The target is a CREG-like beta-barrel domain-containing protein from a Betaproteobacteria bacterium.

Target sequence: MPRAWPQAGNDGAEARTVSGGADARRQLASCRAGVLSTSSRRHGGHPFGSLVLYVLDHQGRPVILVSRLAEHTRNMEADPRASLLAHDAALDPLAGARVTLLGRAVPLEASNPAAERYRRLFPDSEGLLALGDFSFFVLEPLAVRFIEGFGSIHWISAAEYLDSDVRA

Starting binder sequence: GNFNQAYYLERVKNVKDFPPEEQRRLVREFRKAFREADSFNEVLRIEFVIYRAMRAAEESGQEELFELLNELI

Structure prediction before any mutation:
Amino acid sequence: MPRAWPQAGNDGAEARTVSGGADARRQLASCRAGVLSTSSRRHGGHPFGSLVLYVLDHQGRPVILVSRLAEHTRNMEADPRASLLAHDAALDPLAGARVTLLGRAVPLEASNPAAERYRRLFPDSEGLLALGDFSFFVLEPLAVRFIEGFGSIHWISAAEYLDSDVRA
Amino acid sequence: GNFNQAYYLERVKNVKDFPPEEQRRLVREFRKAFREADSFNEVLRIEFVIYRAMRAAEESGQEELFELLNELI
Repeated sequence: MPRAWPQAGNDGAEARTVSGGADARRQLASCRAGVLSTSSRRHGGHPFGSLVLYVLDHQGRPVILVSRLAEHTRNMEADPRASLLAHDAALDPLAGARVTLLGRAVPLEASNPAAERYRRLFPDSEGLLALGDFSFFVLEPLAVRFIEGFGSIHWISAAEYLDSDVRA
Repeated sequence: GNFNQAYYLERVKNVKDFPPEEQRRLVREFRKAFREADSFNEVLRIEFVIYRAMRAAEESGQEELFELLNELI
């Protein structure tokens, strides 16, 4: 009998062999843009997707710059539950690795080193900051889903994802 | 592409006074600019103009214009 195909809800991909947290952080760090999902305040909490640029802080938390005028910002202020999906856009969507980070959006001080890193990576963000309507948010992870292509699918806890000692 | 930020900054100075057809044309031009952008910094330069226009719409009570621009973000 041929091997049965993986089913929805299967609890393990057999290809997982090393710290998924470090691998997920590396994948997310290799991207500069992703889809931010927020709960729509305008439409009863339905998922709302928007494109954002991000950097990671020293523990791998995504940091984004958002305007008080933007729909996703108003959504996050009403309900801080959010997710970020990133993948390598240069690859076939189904063949490339991708990460979904589920978390809570929390205001971040502009003096934080990750906010400074954001400005260095995206120098034209200084124009947006000069408008006075922008502030930084960080996504505090709840859980991370890492997919390394067909058959390599992992749920990674927030603790494992944030543990910097695993990356060393 | 080669987004002309200075041109659009000048153009949106009077955005609160744009008739509906000009508003729709502006939005189509921003969408085209996003499609043609070839760097993240160019995207940020486009967004700068859009947010400038959104603030002007908000300050002038132009709710329909604000919502039209908000579709770009």

Nothing here is measured in a laboratory: all structures and outcomes are computed predictions.

## Candidate 1: position 41

Each candidate is compared with the template, the best design so far, initially the starting binder. The outcome of editing N to Q at position 41 is a large predicted loss of binding. In the binder's third helix, N41 hydrogen-bonds to the backbone of target D124. The longer Q41 rests against target F122 instead, and the pose shifts, suggesting that the bond requires a short amide.

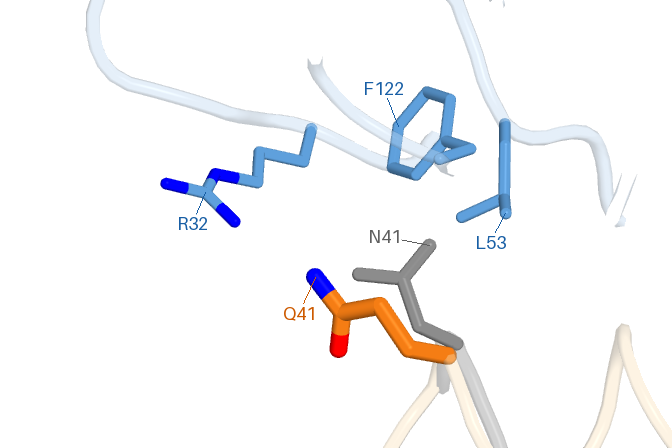
N to Q at position 41, with the old binder overlaid on the new pose, the old side chain gray, the new orange, and target R32, L53 and F122 blue. The close-ups each come from a single predicted structure, whose polar contacts are dashed; the discussion ignores those that don't recur across predictions.

## Candidate 2: position 45

With R to K at position 45, predicted affinity falls sharply. One helical turn beyond N41, binder R45 forms a salt bridge with target D124. Lysine still touches D124 but loses the bridge, so arginine's reach and broad guanidinium group probably matter beyond charge alone.

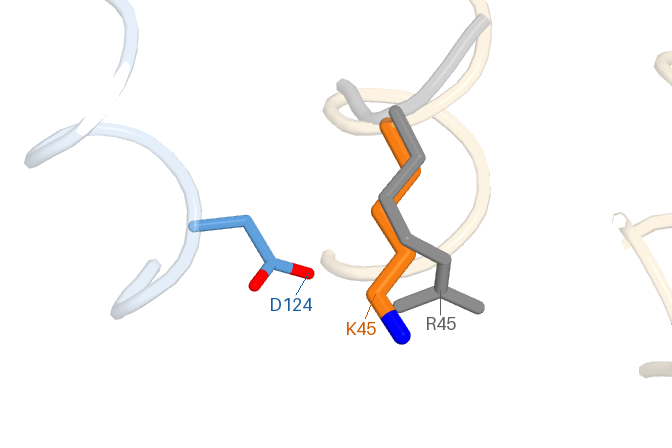
R to K at position 45, beside target D124.

## Candidate 3: positions 2, 23 and 30

The candidate with N to D at position 2, Q to S at 23 and F to L at 30 is predicted to bind far worse. None of these loop and second-helix positions steadily contacts the target, before or after. Binder Y51 loses target L69, and binder N70 moves its hydrogen bond from E71 to the L69 backbone, but the contacts do not reveal which edit is responsible.

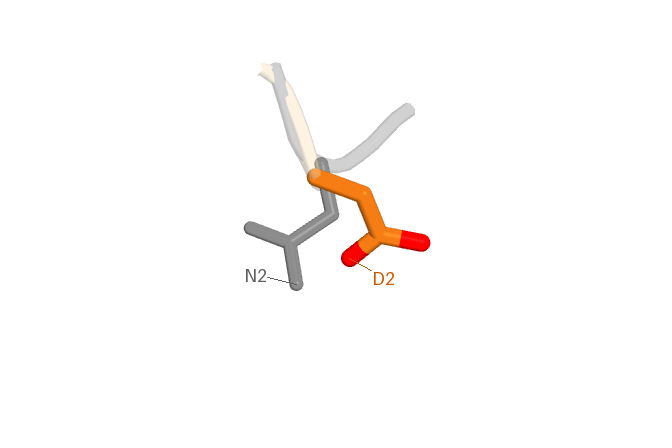
N to D at position 2, with no target residue close enough to draw.

## Candidate 4: position 40

Editing F to M at position 40 brings a large loss in modelled binding. In the third helix, binder F40 lies against target R32, A33, L53 and F122. Methionine retains only A33 and L53, suggesting that a flexible chain cannot replace a flat ring between the target's arginine and phenylalanine.

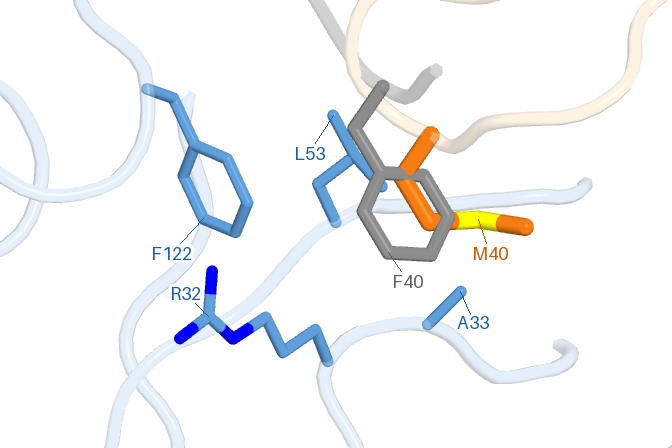
F to M at position 40, among target R32, A33, L53 and F122.

## Candidate 5: position 41

With N to K at position 41, expected affinity drops steeply. The template's hydrogen bond to the target D124 backbone gives way to a complex that cannot be modelled reliably. Although lysine complements the charge of D124, it is, like glutamine, probably too long here.

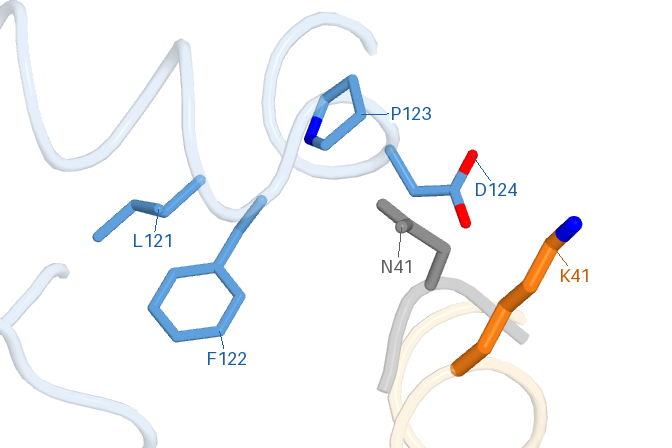
N to K at position 41, near target L121, F122, P123 and D124.

## Candidate 6: positions 48, 55 and 58

The combination of F to A at position 48, R to Q at 55 and E to A at 58 is predicted to bind much more weakly. In the template's third helix, F48 covers target G127, L128 and L131, R55 engages L131 and D133, and E58 pairs with R68. The candidate has no dependable pose, plausibly because nonpolar surface and salt bridges are removed together.

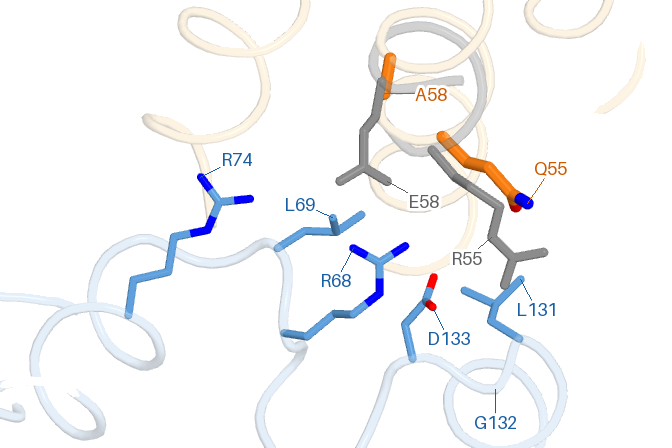
R to Q at position 55 and E to A at 58, overlaid on the template's pose near target R68, L69, R74, L131, G132 and D133.

## Candidate 7: positions 40, 58 and 66

The outcome of F to I at position 40, E to Q at 58 and F to E at 66 is a severe predicted loss of binding. The edits remove the ring beside target F122, neutralize the partner of target R68, and replace the fourth-helix ring against target L69 and R74 with an acid. No reliable pose emerges, and their individual effects cannot be separated.

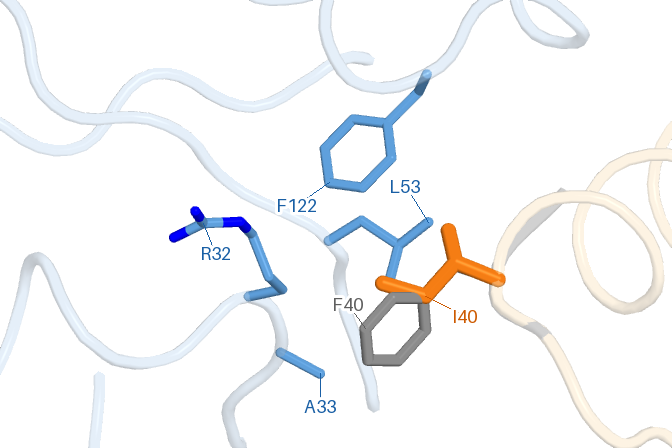
F to I at position 40, overlaid on the template's pose near target R32, A33, L53 and F122.

## Candidate 8: position 55

With R to I at position 55, computed affinity falls. Binder R55 hydrogen-bonds to the backbone of target L131 and forms a salt bridge with D133. Isoleucine touches both residues but can make neither polar interaction, which likely accounts for the decline.

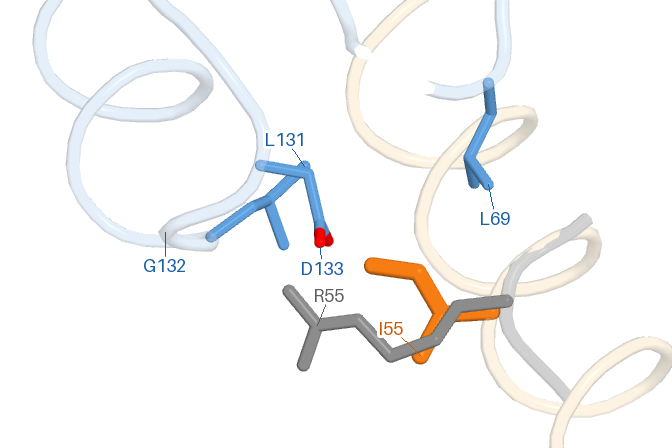
R to I at position 55, near target L69, L131, G132 and D133.

## Candidate 9: position 51

The candidate with Y to F at position 51 is predicted to bind worse. In the third helix, binder Y51 sits against target S67, L69 and F134; phenylalanine keeps these contacts and adds A70. Binder R55 meanwhile loses its packing on L131 and approaches the like-charged target R68. The hydroxyl appears useful, although no hydrogen bond is seen to explain why.

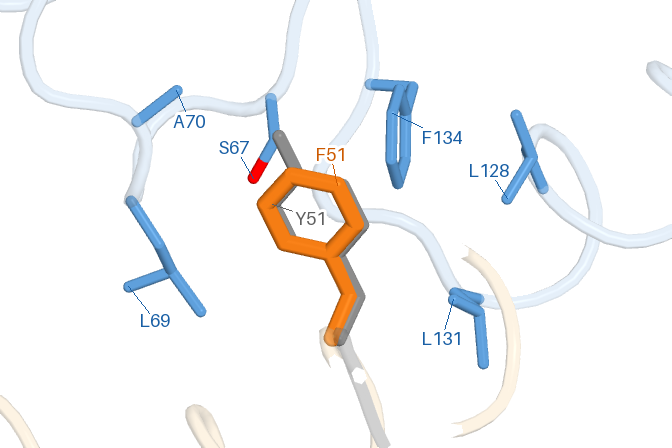
Y to F at position 51, among target S67, L69, A70, L128, L131 and F134.

## Candidate 10: position 73

Editing I to M at position 73 produces a large loss in predicted binding. The binder's terminal I73 rests on target A70, whereas methionine finds no stable partner. Far away, binder F40 loses target R32 and F122, and N41 loses its bond to D124. The longer side chain may disturb how the whole binder sits.

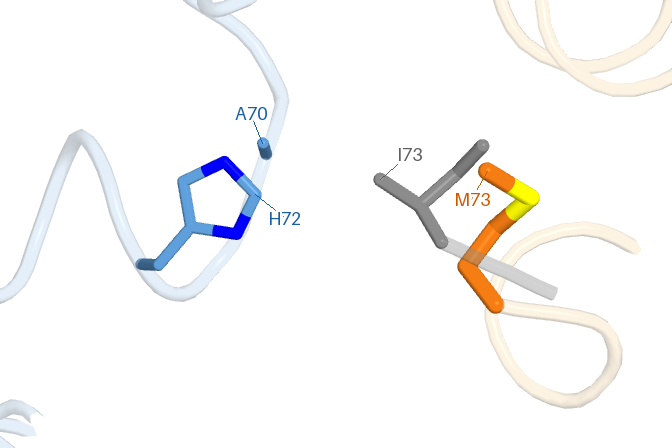
I to M at position 73, near target A70 and H72.

## Candidate 11: position 48

With F to V at position 48, predicted affinity rises. Valine keeps the contacts of binder F48 with target G127 and L128 but gives up L131, on which binder R55 also stops packing. Reduced contact does not itself explain a gain, but a compact nonpolar group may fit this target helix more comfortably. This candidate becomes the template.

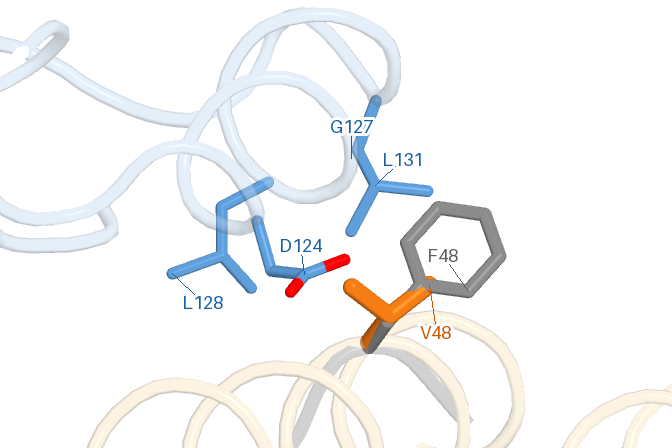
F to V at position 48, facing target D124, G127, L128 and L131.

## Candidate 12: position 40

The candidate with Y in place of F at position 40 is predicted to bind better. Tyrosine preserves the ring's contacts with target R32, A33, L53 and F122, and binder N41 now also touches F122. The hydroxyl may suit the polar surroundings of R32, though no new hydrogen bond appears. The edit joins V48 in the template.

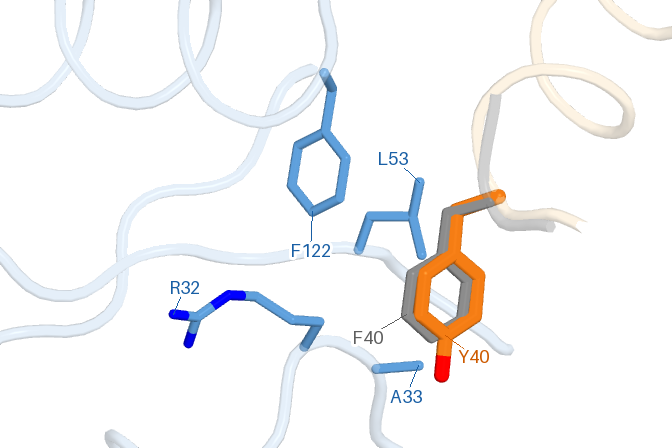
F to Y at position 40, among target R32, A33, L53 and F122.

## Candidate 13: position 44

The outcome of L to A at position 44 is a large loss of expected binding. Binder L44, a turn from Y40, nestles among target L53, F122, D124 and S125. With alanine the complex has no trustworthy pose, presumably because a methyl group leaves this partly hydrophobic site unfilled.

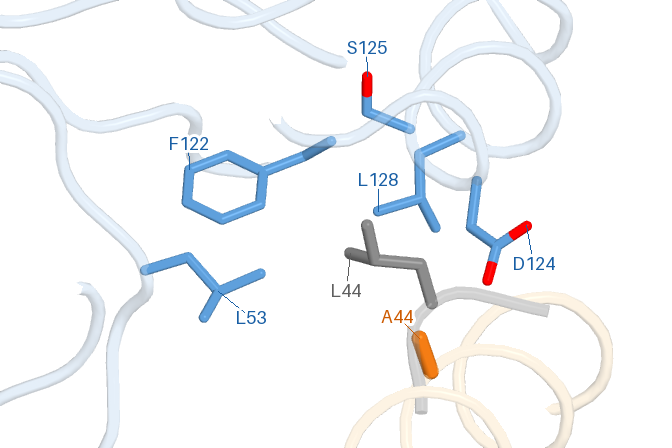
L to A at position 44, near target L53, F122, D124, S125 and L128.

## Candidate 14: position 52

With R to A at position 52, modelled affinity stays about where it was. In the third helix, binder R52 leans on target L131, which alanine only grazes. That contact appears dispensable, and the template is unchanged.

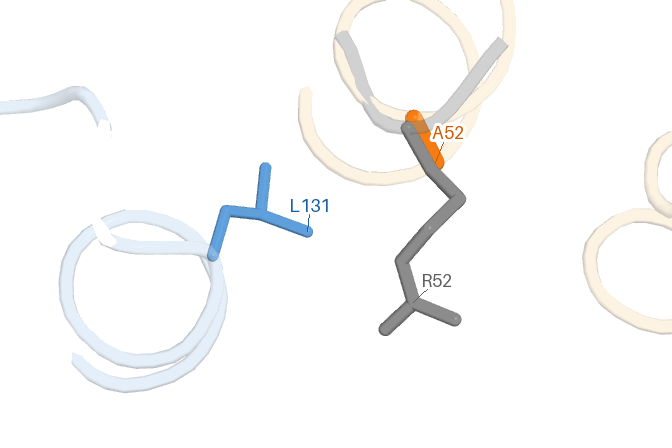
R to A at position 52, beside target L131.

## Candidate 15: position 35

The candidate with R to Q at position 35 is predicted to bind about as well as the template. Neither residue, in the binder's second helix, maintains contact with the target, consistent with the charge being unimportant. The template keeps R35.

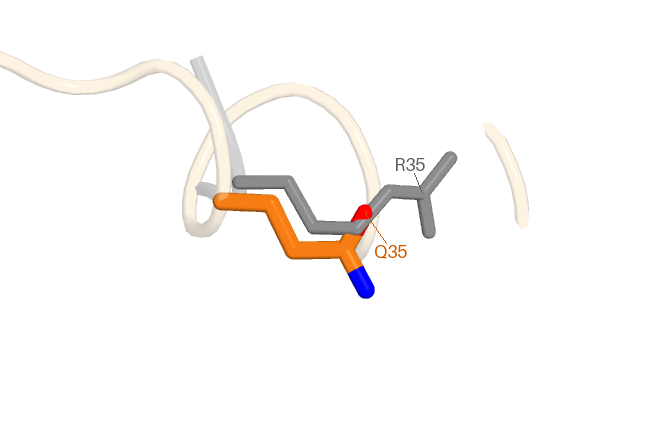
R to Q at position 35, with no target residue close enough to draw.

## Candidate 16: position 51

Editing Y to S at position 51 causes a large predicted loss of binding. Binder Y51 spans target S67, L69, A70 and F134 in this template, while serine reaches only F134. Together with the phenylalanine result, this suggests that the ring supplies the packing and that a hydroxyl cannot compensate for its absence.

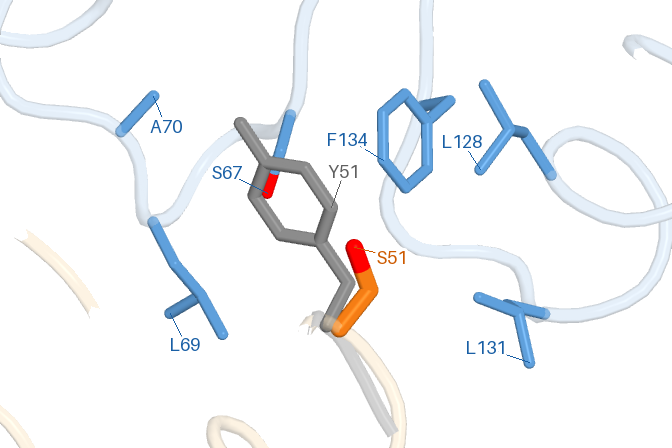
Y to S at position 51, among target S67, L69, A70, L128, L131 and F134.

## Candidate 17: positions 48, 58 and 67

With V to S at position 48 and E to D at both 58 and 67, computed affinity falls markedly. The polar serine merely brushes target G127, L128 and L131. Binder D58 touches target L69 instead of pairing with R68, and D67, in the fourth helix, loses the salt bridge to target R42. The aspartates seem too short, but any of the edits could drive the decline.

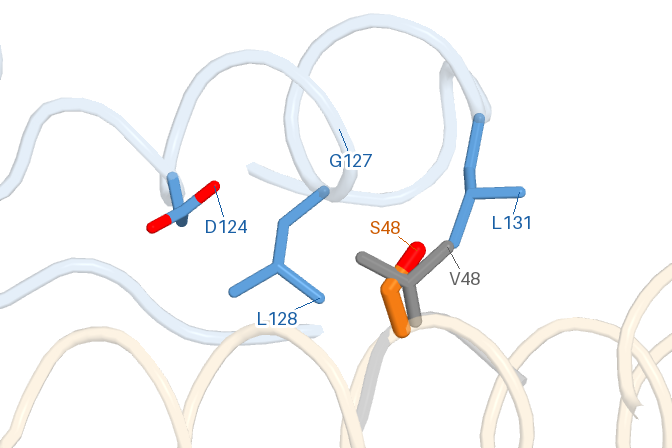
V to S at position 48, facing target D124, G127, L128 and L131.

## Candidate 18: positions 35, 47 and 73

The candidate combining R to Q at position 35, E to M at 47 and I to V at 73 is predicted to bind better. Binder Q35 remains off the interface. In the third helix, M47 packs against target L128, which glutamate scarcely reached, a sensible hydrophobic pairing. Binder V73 leaves target A70 and lightly touches S50, L51 and H72, while binder N70 now hydrogen-bonds to the backbones of target L69 and E71. Because the edit at 35 was neutral alone, those at 47 and 73 are likelier contributors, though neither is isolated. All three are retained.

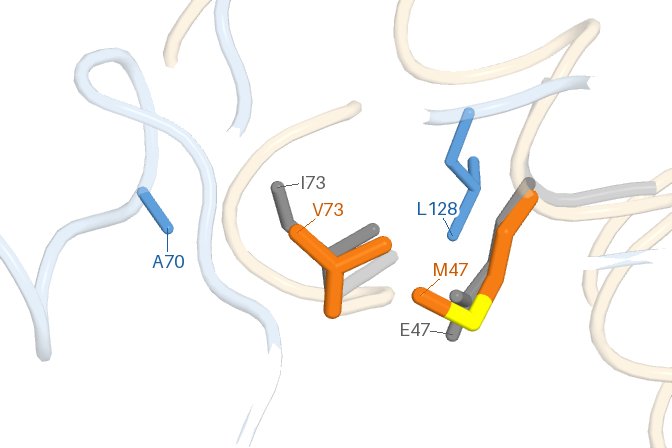
I to V at position 73 and E to M at 47, with target A70 and L128.

## What the predictions favor

Candidate 18 is the best design overall. It carries Q35, Y40, M47, V48 and V73, has a confidently modelled interface, and is predicted to bind far better than the starting binder.

Final binder sequence: GNFNQAYYLERVKNVKDFPPEEQRRLVREFRKAFQEADSYNEVLRIMVVIYRAMRAAEESGQEELFELLNELV

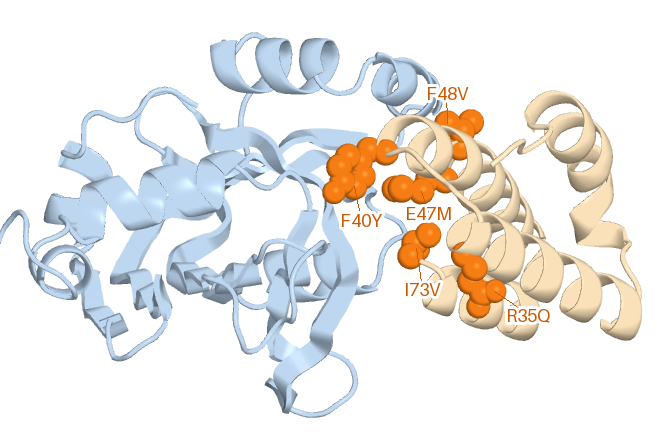
The final complex, with the target pale blue, the binder pale orange, and side chains that differ from the start as orange spheres.

The predictions favor an interface carried mainly by the binder's third helix. Its packing calls for an aromatic ring, preferably tyrosine, at 40 against target R32 and F122, leucine at 44 against L53 and F122, and tyrosine at 51 against L69 and F134. Near target L128, compact valine is preferred at 48, and methionine at 47 may help.

Polar contacts appear to need precise geometry: asparagine at 41 and arginine at 45 for target D124, and arginine at 55 for the L131 backbone and D133. Binder E58, F66 and E67, which meet target R68, L69, R74 and R42, are best retained, although they were edited only in combinations. Positions 35 and 52 tolerate the edits tried.

The predictions discourage longer residues at 41, methionine at 40 or 73, small residues at 44 or 51, and replacing the arginines at 45 or 55. Even edits away from the interface can carry a large predicted cost.